# Nanobody design review: a peptidase S26 target

The target is the peptidase S26 domain-containing protein from Candidatus Woykebacteria.

Target sequence: MLPIKRFVVKGHSMEPLIKEGQGVLINRLAYLFSQPKVSDIVALNAPNIPSKLLLKRVEKVLKNNKYIVVGINKVDSTDSRKFGWVSSKDILGKIWLKY

Starting nanobody, numbered sequentially rather than by an antibody scheme: QVQLQESGGGSVQPGGSLTLSCAASGYTVRSIFQGWFRQAPGKENEGVAAINFINGRTTYADSVKGRFTISRDNAKDTVYLRMNSLKPEDTAIYYCASVYIDRSSDDIEAYWGQGTQVTVSS

The predicted pose of the binder on its target:
Amino acid sequence: MLPIKRFVVKGHSMEPLIKEGQGVLINRLAYLFSQPKVSDIVALNAPNIPSKLLLKRVEKVLKNNKYIVVGINKVDSTDSRKFGWVSSKDILGKIWLKY
Amino acid sequence: QVQLQESGGGSVQPGGSLTLSCAASGYTVRSIFQGWFRQAPGKENEGVAAINFINGRTTYADSVKGRFTISRDNAKDTVYLRMNSLKPEDTAIYYCASVYIDRSSDDIEAYWGQGTQVTVSS
């Protein structure tokens, strides 16, 4: 069983790859038996706003299942440069499709 | 009520080919996307191929580009995954998934089958 999550992108942090208003489908089972890798695009809960979902790219894998995530549009992205590392618990899944 | 049934899995030698099929049955809301995922022990659950039913566009994971082809037979509501040049790392359970996105709401309906095993070994 493969749970898929949809959400519509708000903000500009993944431009030009993913634009505001585009829908994305997230594979929530991607990391069931593996860990995120550098360059993966992931959906995550914002550490500073528990109900807010973000899309970011994994820039660095740290020890103890922690990650540095950064938006592709670095000048208009709130990411690990502001809130620090995120943990595996914050990561919901990996992008599958945009539309 | 939608049921997806995968078929076509099996064992082949490296370099071999298989074609997987995914047939839909039951009361069906027309899908917007259909695709294939694979899961092997200790590995990422990977979306390997997808087709958009509105515009016919296909998408592939980098790990399978040039070797796998997804296609659809509109008359039979069947989606195929033709897999060529198979490698041991393609060994996995392959699942068909179908996704409908309701444009009048933000709701999504996703359906998937029980999976079919593909084994590539010498």

All structures and outcomes described here are model predictions, and none was measured in an experiment.

## 1. A50M

A50M, in the binder's CDR2, seemed to diminish predicted affinity sharply. Ala50 had rested against the target's Trp96 and Leu97, whereas the methionine candidate could not be placed reliably on the target. Methionine suits hydrophobic neighbours chemically, so its length was the likelier problem. The starting design remained the template, meaning the best design so far.

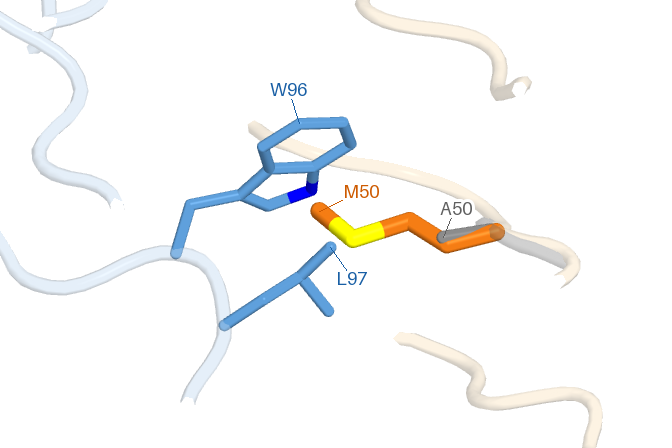
A50M laid onto the earlier design's pose beside target Trp96 and Leu97, with the old side chain gray, the new one orange and target residues blue. Throughout, dashed lines are the polar contacts of just the one model drawn; some don't hold up in repeat predictions, and the text doesn't count them.

## 2. I101L

Introducing I101L into CDR3 decreased the binder's predicted affinity. Ile101 had lain against target Arg6 and Tyr99, but leucine only grazed Arg6, and binder Ile54 took up contact with Tyr99. The two side chains are isomers, which suggests that isoleucine's branching near the backbone fitted this spot better. Ile101 was kept.

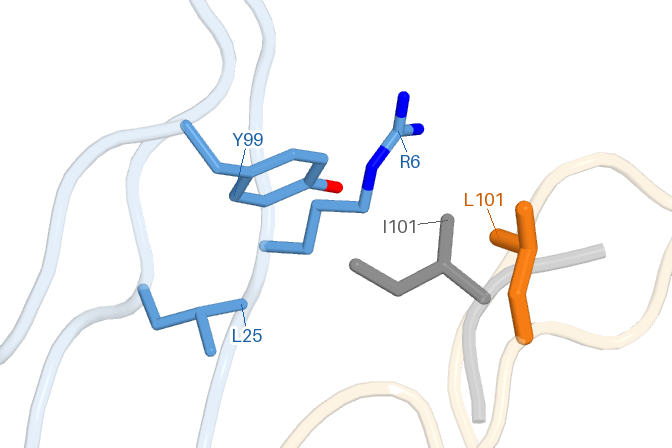
I101L with target Arg6, Leu25 and Tyr99.

## 3. G35E

G35E, in CDR1, appeared to impair predicted binding severely. Gly35 had made marginal contact with target Trp96, and the glutamate candidate yielded no dependable complex. A long, charged side chain was probably hard to bury beside the indole ring without a partner for its charge. The swap was dropped.

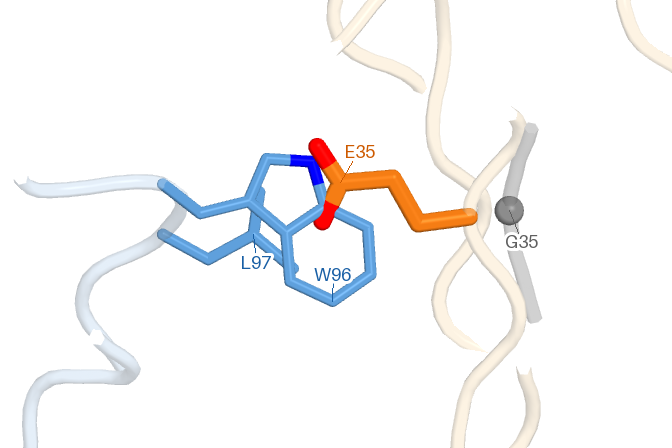
G35E laid onto the earlier design's pose, with target Trp96 and Leu97.

## 4. A50I and D106E

Judged against the template, A50I in CDR2 with D106E in CDR3 conferred greatly diminished predicted binding. Binder Ala50 had met target Trp96 and Leu97, and binder Asp106 had formed a salt bridge with target Arg6. The candidate's position on the target was uncertain. Isoleucine may have crowded its site, or the longer glutamate may have misplaced the charge, but the effects could not be separated. Neither swap was kept.

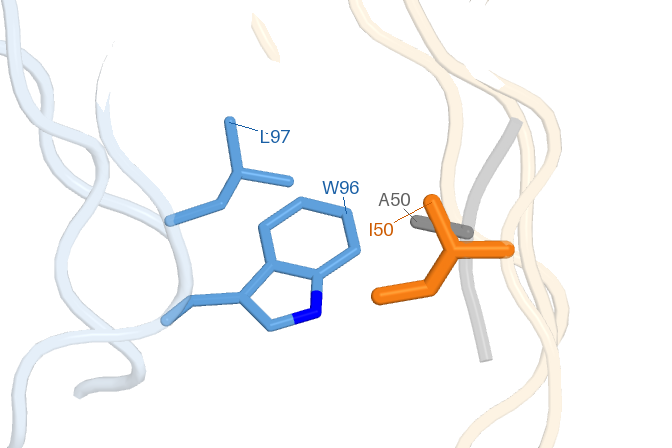
A50I with target Trp96 and Leu97.

## 5. N55G

N55G, in CDR2, seemed to diminish predicted affinity. Asn55 had no consistent contact with the target, yet the glycine candidate lacked a reliable binding mode. The contacts did not explain this, though glycine may have loosened the loop. Asn55 stayed.

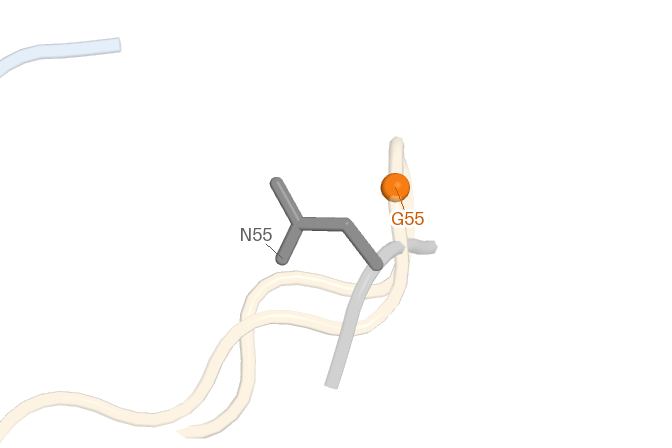
N55G, with no target residue close enough to be drawn.

## 6. D106F

Introducing D106F into CDR3 greatly decreased predicted affinity. The swap removed the carboxylate that had paired with target Arg6, and no trustworthy complex emerged. An aromatic ring can stack against arginine, but here it apparently could not stand in for the salt bridge. The template was unchanged.

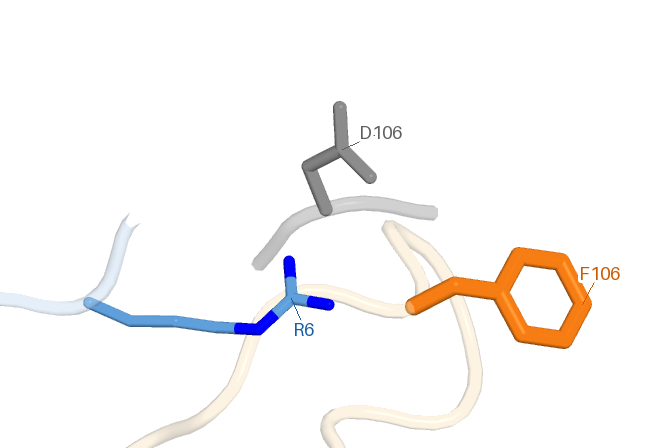
D106F laid onto the earlier design's pose, with target Arg6.

## 7. I108V and A110S

I108V with A110S, both in CDR3, appeared to improve predicted binding substantially. Ile108 had leaned on target Arg6, while the smaller valine met both Arg6 and Ile4. Ala110 had made no consistent contact, whereas serine brushed target Pro3 and Ile4. Binder Val99 also came to rest against target Trp96.

Trimming the side chain at 108 may have let CDR3 settle closer to the target's N-terminal strand, although neither swap was tested alone and the credit belonged to the pair. This candidate became the template.

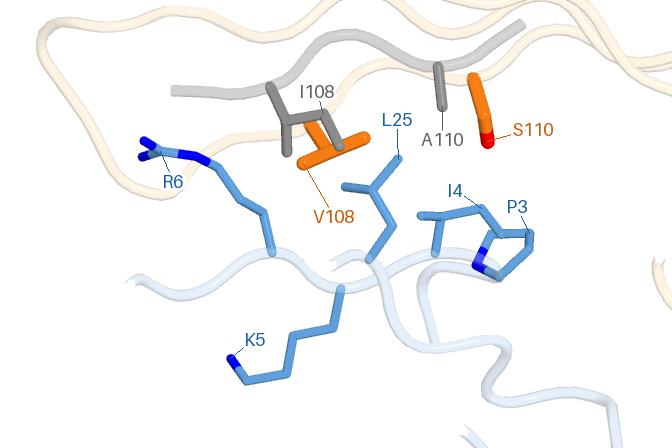
I108V and A110S with target Pro3, Ile4, Lys5, Arg6 and Leu25.

## 8. I101W and V108Y

Compared with the new template, I101W and V108Y in CDR3 together conferred much weaker predicted binding. Ile101 had contacted target Arg6, Leu25 and Tyr99, but tryptophan held no lasting contact. Tyr108 kept Arg6 and lost the contact valine had made with Ile4.

Elsewhere in the binder, Val99 shifted from target Trp96 to Ile4, and Trp112 lost Ile4. Ser110 pressed against target Pro3 and hydrogen-bonded to the Ile4 backbone, but these gains evidently did not compensate. The large rings probably displaced the loop, and both swaps were discarded.

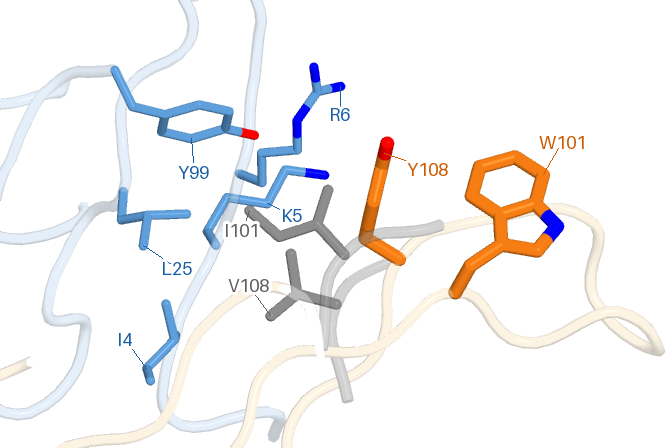
V108Y and I101W with target Ile4, Lys5, Arg6, Leu25 and Tyr99.

## 9. S105R

S105R, in CDR3, seemed to lower predicted affinity. Ser105 had made a backbone hydrogen bond with target Arg6, while arginine made no persistent contact. Binder Asp107 gained a salt bridge with target Lys5, apparently too little to offset the loss. A bulky, positive side chain may have shifted the loop away from this basic stretch of the target. Ser105 was retained.

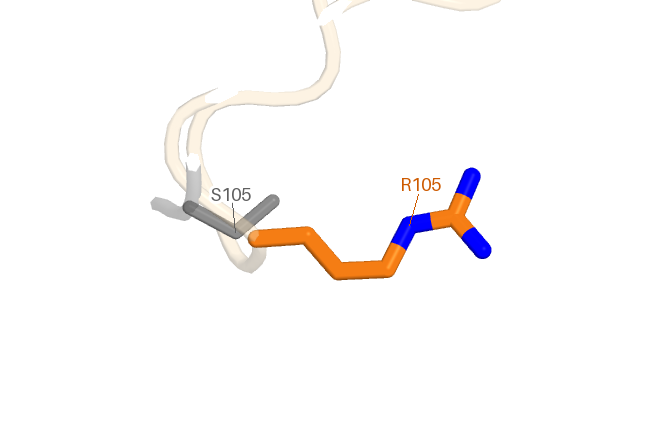
S105R, with no target residue near enough to be shown.

## 10. F33W and S110Y

Introducing F33W into CDR1 and S110Y into CDR3 decreased predicted affinity steeply. Binder Phe33 had sat against target Leu25, Leu97 and Tyr99, and binder Ser110 had lightly touched target Pro3 and Ile4. With both enlarged, the binder had no well-defined placement. Either ring could have been too large for its site, and neither was carried forward.

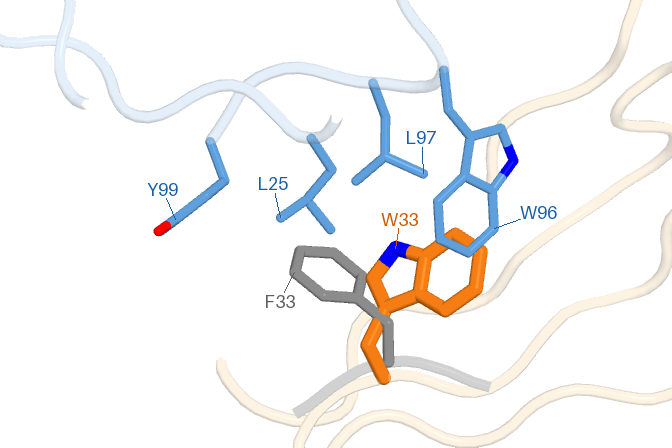
F33W laid onto the earlier design's pose, with target Leu25, Trp96, Leu97 and Tyr99.

## 11. V108F

V108F, in CDR3, appeared to impair predicted binding heavily. Val108 had fitted against target Ile4 and Arg6, whereas the phenylalanine candidate gave no convincing complex. This single swap showed that an aromatic ring at 108 could be costly by itself, probably for lack of room. Val108 stayed.

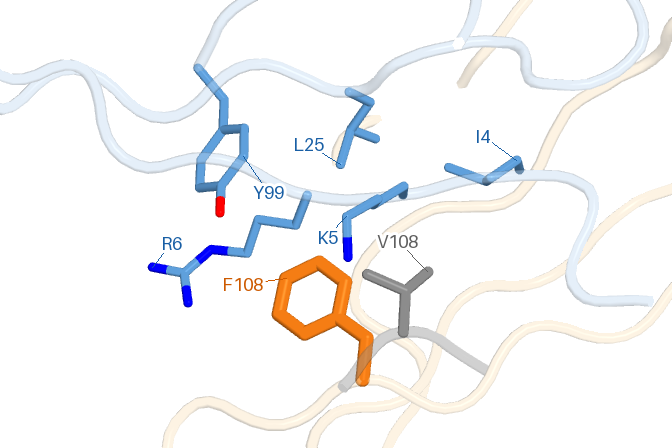
V108F with target Ile4, Lys5, Arg6, Leu25 and Tyr99.

## 12. A50V

Judged against the template, A50V in CDR2 conferred diminished predicted binding. In this template Ala50 contacted target Trp96, and valine reached Leu97 as well, so the contacts alone did not explain the decline. Together with the methionine and isoleucine candidates, the result suggested a tight space in which added bulk cost more than added contact returned. Ala50 was kept.

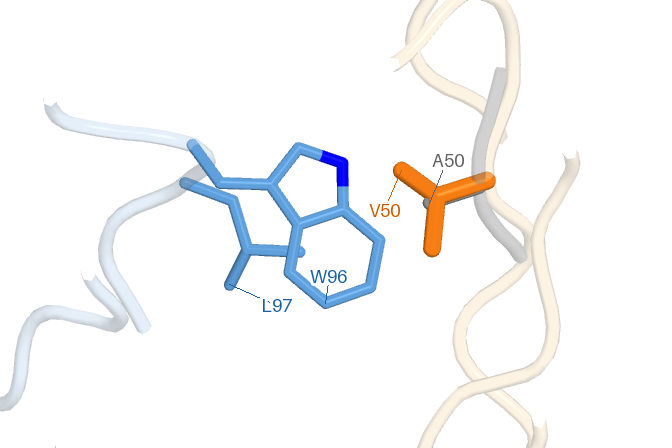
A50V with target Trp96 and Leu97.

## 13. T59Y

T59Y, in CDR2, seemed to enhance predicted affinity. Thr59 had only skimmed target Leu97, whereas tyrosine lay firmly against it. The longer reach and broad face of the ring probably covered hydrophobic surface that threonine had left exposed. The candidate became the template, now carrying I108V, A110S and T59Y.

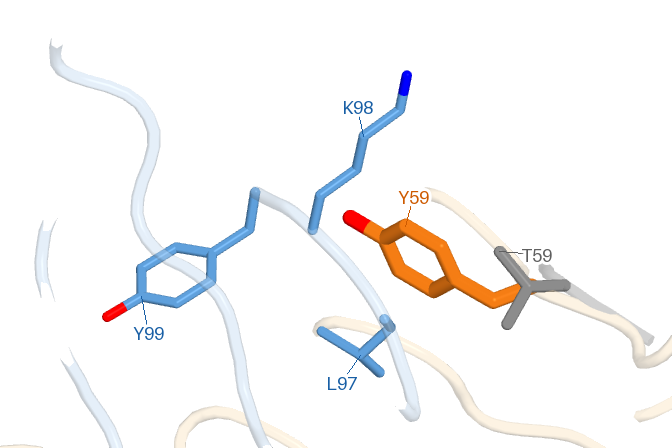
T59Y with target Leu97, Lys98 and Tyr99.

## 14. V108F with Tyr59 in place

Introducing V108F into CDR3 of the updated template greatly decreased predicted affinity. This time the contacts could be read: phenylalanine kept target Arg6 but lost Ile4, as tyrosine had. Binder Val99 also lost target Trp96, and binder Ser105 lost its backbone hydrogen bond with Arg6. The ring appeared to disturb contacts along CDR3, well beyond its own position. Valine was again retained.

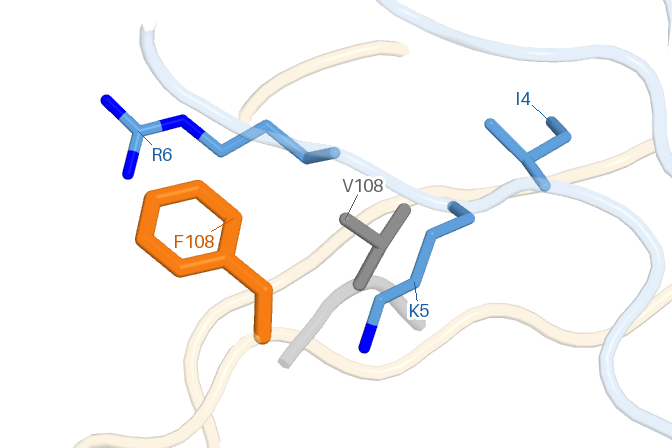
V108F with target Ile4, Lys5 and Arg6.

## 15. S105F and D106N

S105F with D106N, both in CDR3, appeared to weaken predicted binding considerably. Ser105's backbone hydrogen bond and Asp106's salt bridge, both with target Arg6, gave way to faint contacts with that residue. Binder Ser110 settled against target Ile4, evidently without making up the difference. Asparagine resembles aspartate in shape but lacks its charge, and phenylalanine may have distorted the loop, though their shares of the loss were unknown. Both swaps were dropped.

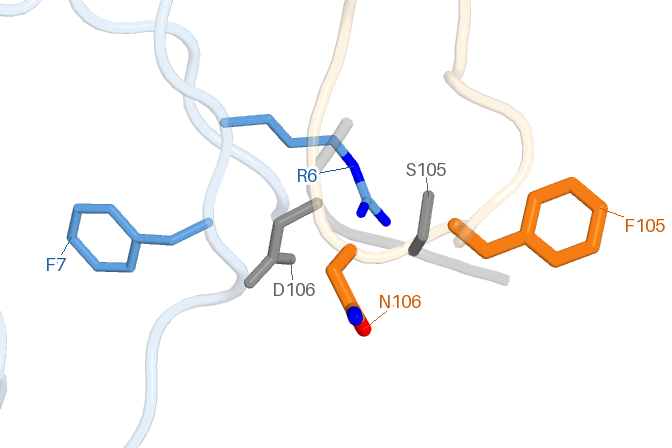
S105F and D106N with target Arg6 and Phe7.

## 16. G35A

Measured against the template's predicted binding, G35A in CDR1 conferred an improvement. Glycine had scarcely reached target Trp96, while alanine's methyl group sat against it. Given the glutamate result, the site seemed to offer a small gap suited to a small nonpolar group. The swap was kept.

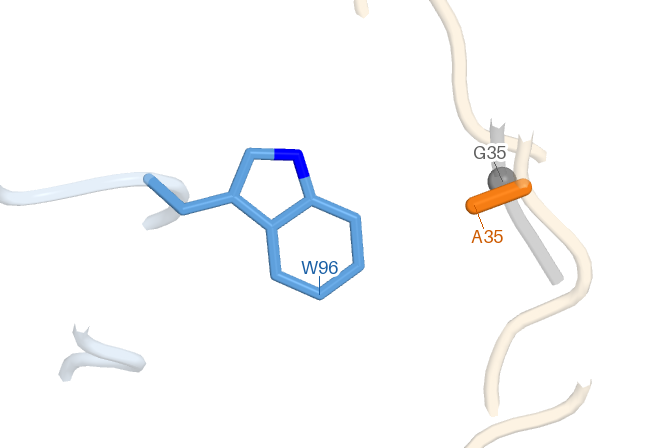
G35A with target Trp96.

## The best design

The best design carried G35A, T59Y, I108V and A110S. Its predicted binding was far better than that of the starting nanobody, and its interface was modelled with confidence.

Final sequence: QVQLQESGGGSVQPGGSLTLSCAASGYTVRSIFQAWFRQAPGKENEGVAAINFINGRTYYADSVKGRFTISRDNAKDTVYLRMNSLKPEDTAIYYCASVYIDRSSDDVESYWGQGTQVTVSS

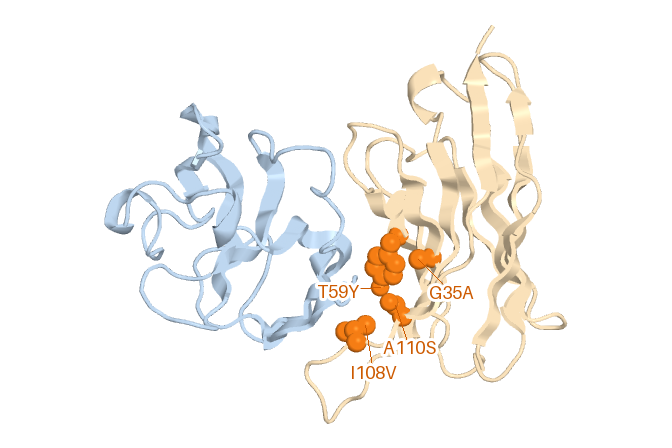
The whole final complex, with the target pale blue, the binder pale orange and the side chains that differ from the start as orange spheres.

## What the predictions favored for this target

The predictions favored close-fitting nonpolar side chains over the target's strands. Target Trp96 was met by binder Ala35, Phe37, Ala50 and Val99. Alanine was the best residue tried at both 35 and 50, while glutamate at 35 and larger side chains at 50 fared worse. Around target Leu25, Leu97 and Tyr99, the preferred set was binder Phe33, Tyr59 and Ile101. Position 59 was the only place where a new aromatic ring helped.

Along target Ile4 and Arg6, the preference was for a compact Val108, accompanied by Ser110, and against aromatic rings at 108. Binder Ser105 and Asp106 also looked worth keeping, since every candidate that changed them lost ground, although their bonds with Arg6 were not among the final model's main contacts. Binder Asn55 was likewise better left alone despite having no regular target contact.

The framework supplied the rest of the interface and was never varied. Binder Glu44 formed salt bridges with target Lys37 and Lys94, despite lying near the like-charged Asp40, and Asn45 hydrogen-bonded with target Asn27 and Ala30. Binder Gln39 rested against target Phe33, and Trp112 covered target Pro3, Ile4 and Leu29.

Overall, the predictions favored modest adjustments to fit and added reach where contact was slight, as at 35 and 59. They disfavored extra bulk at sites already filled, charge beside target Trp96, and removal of the acidic partner for target Arg6.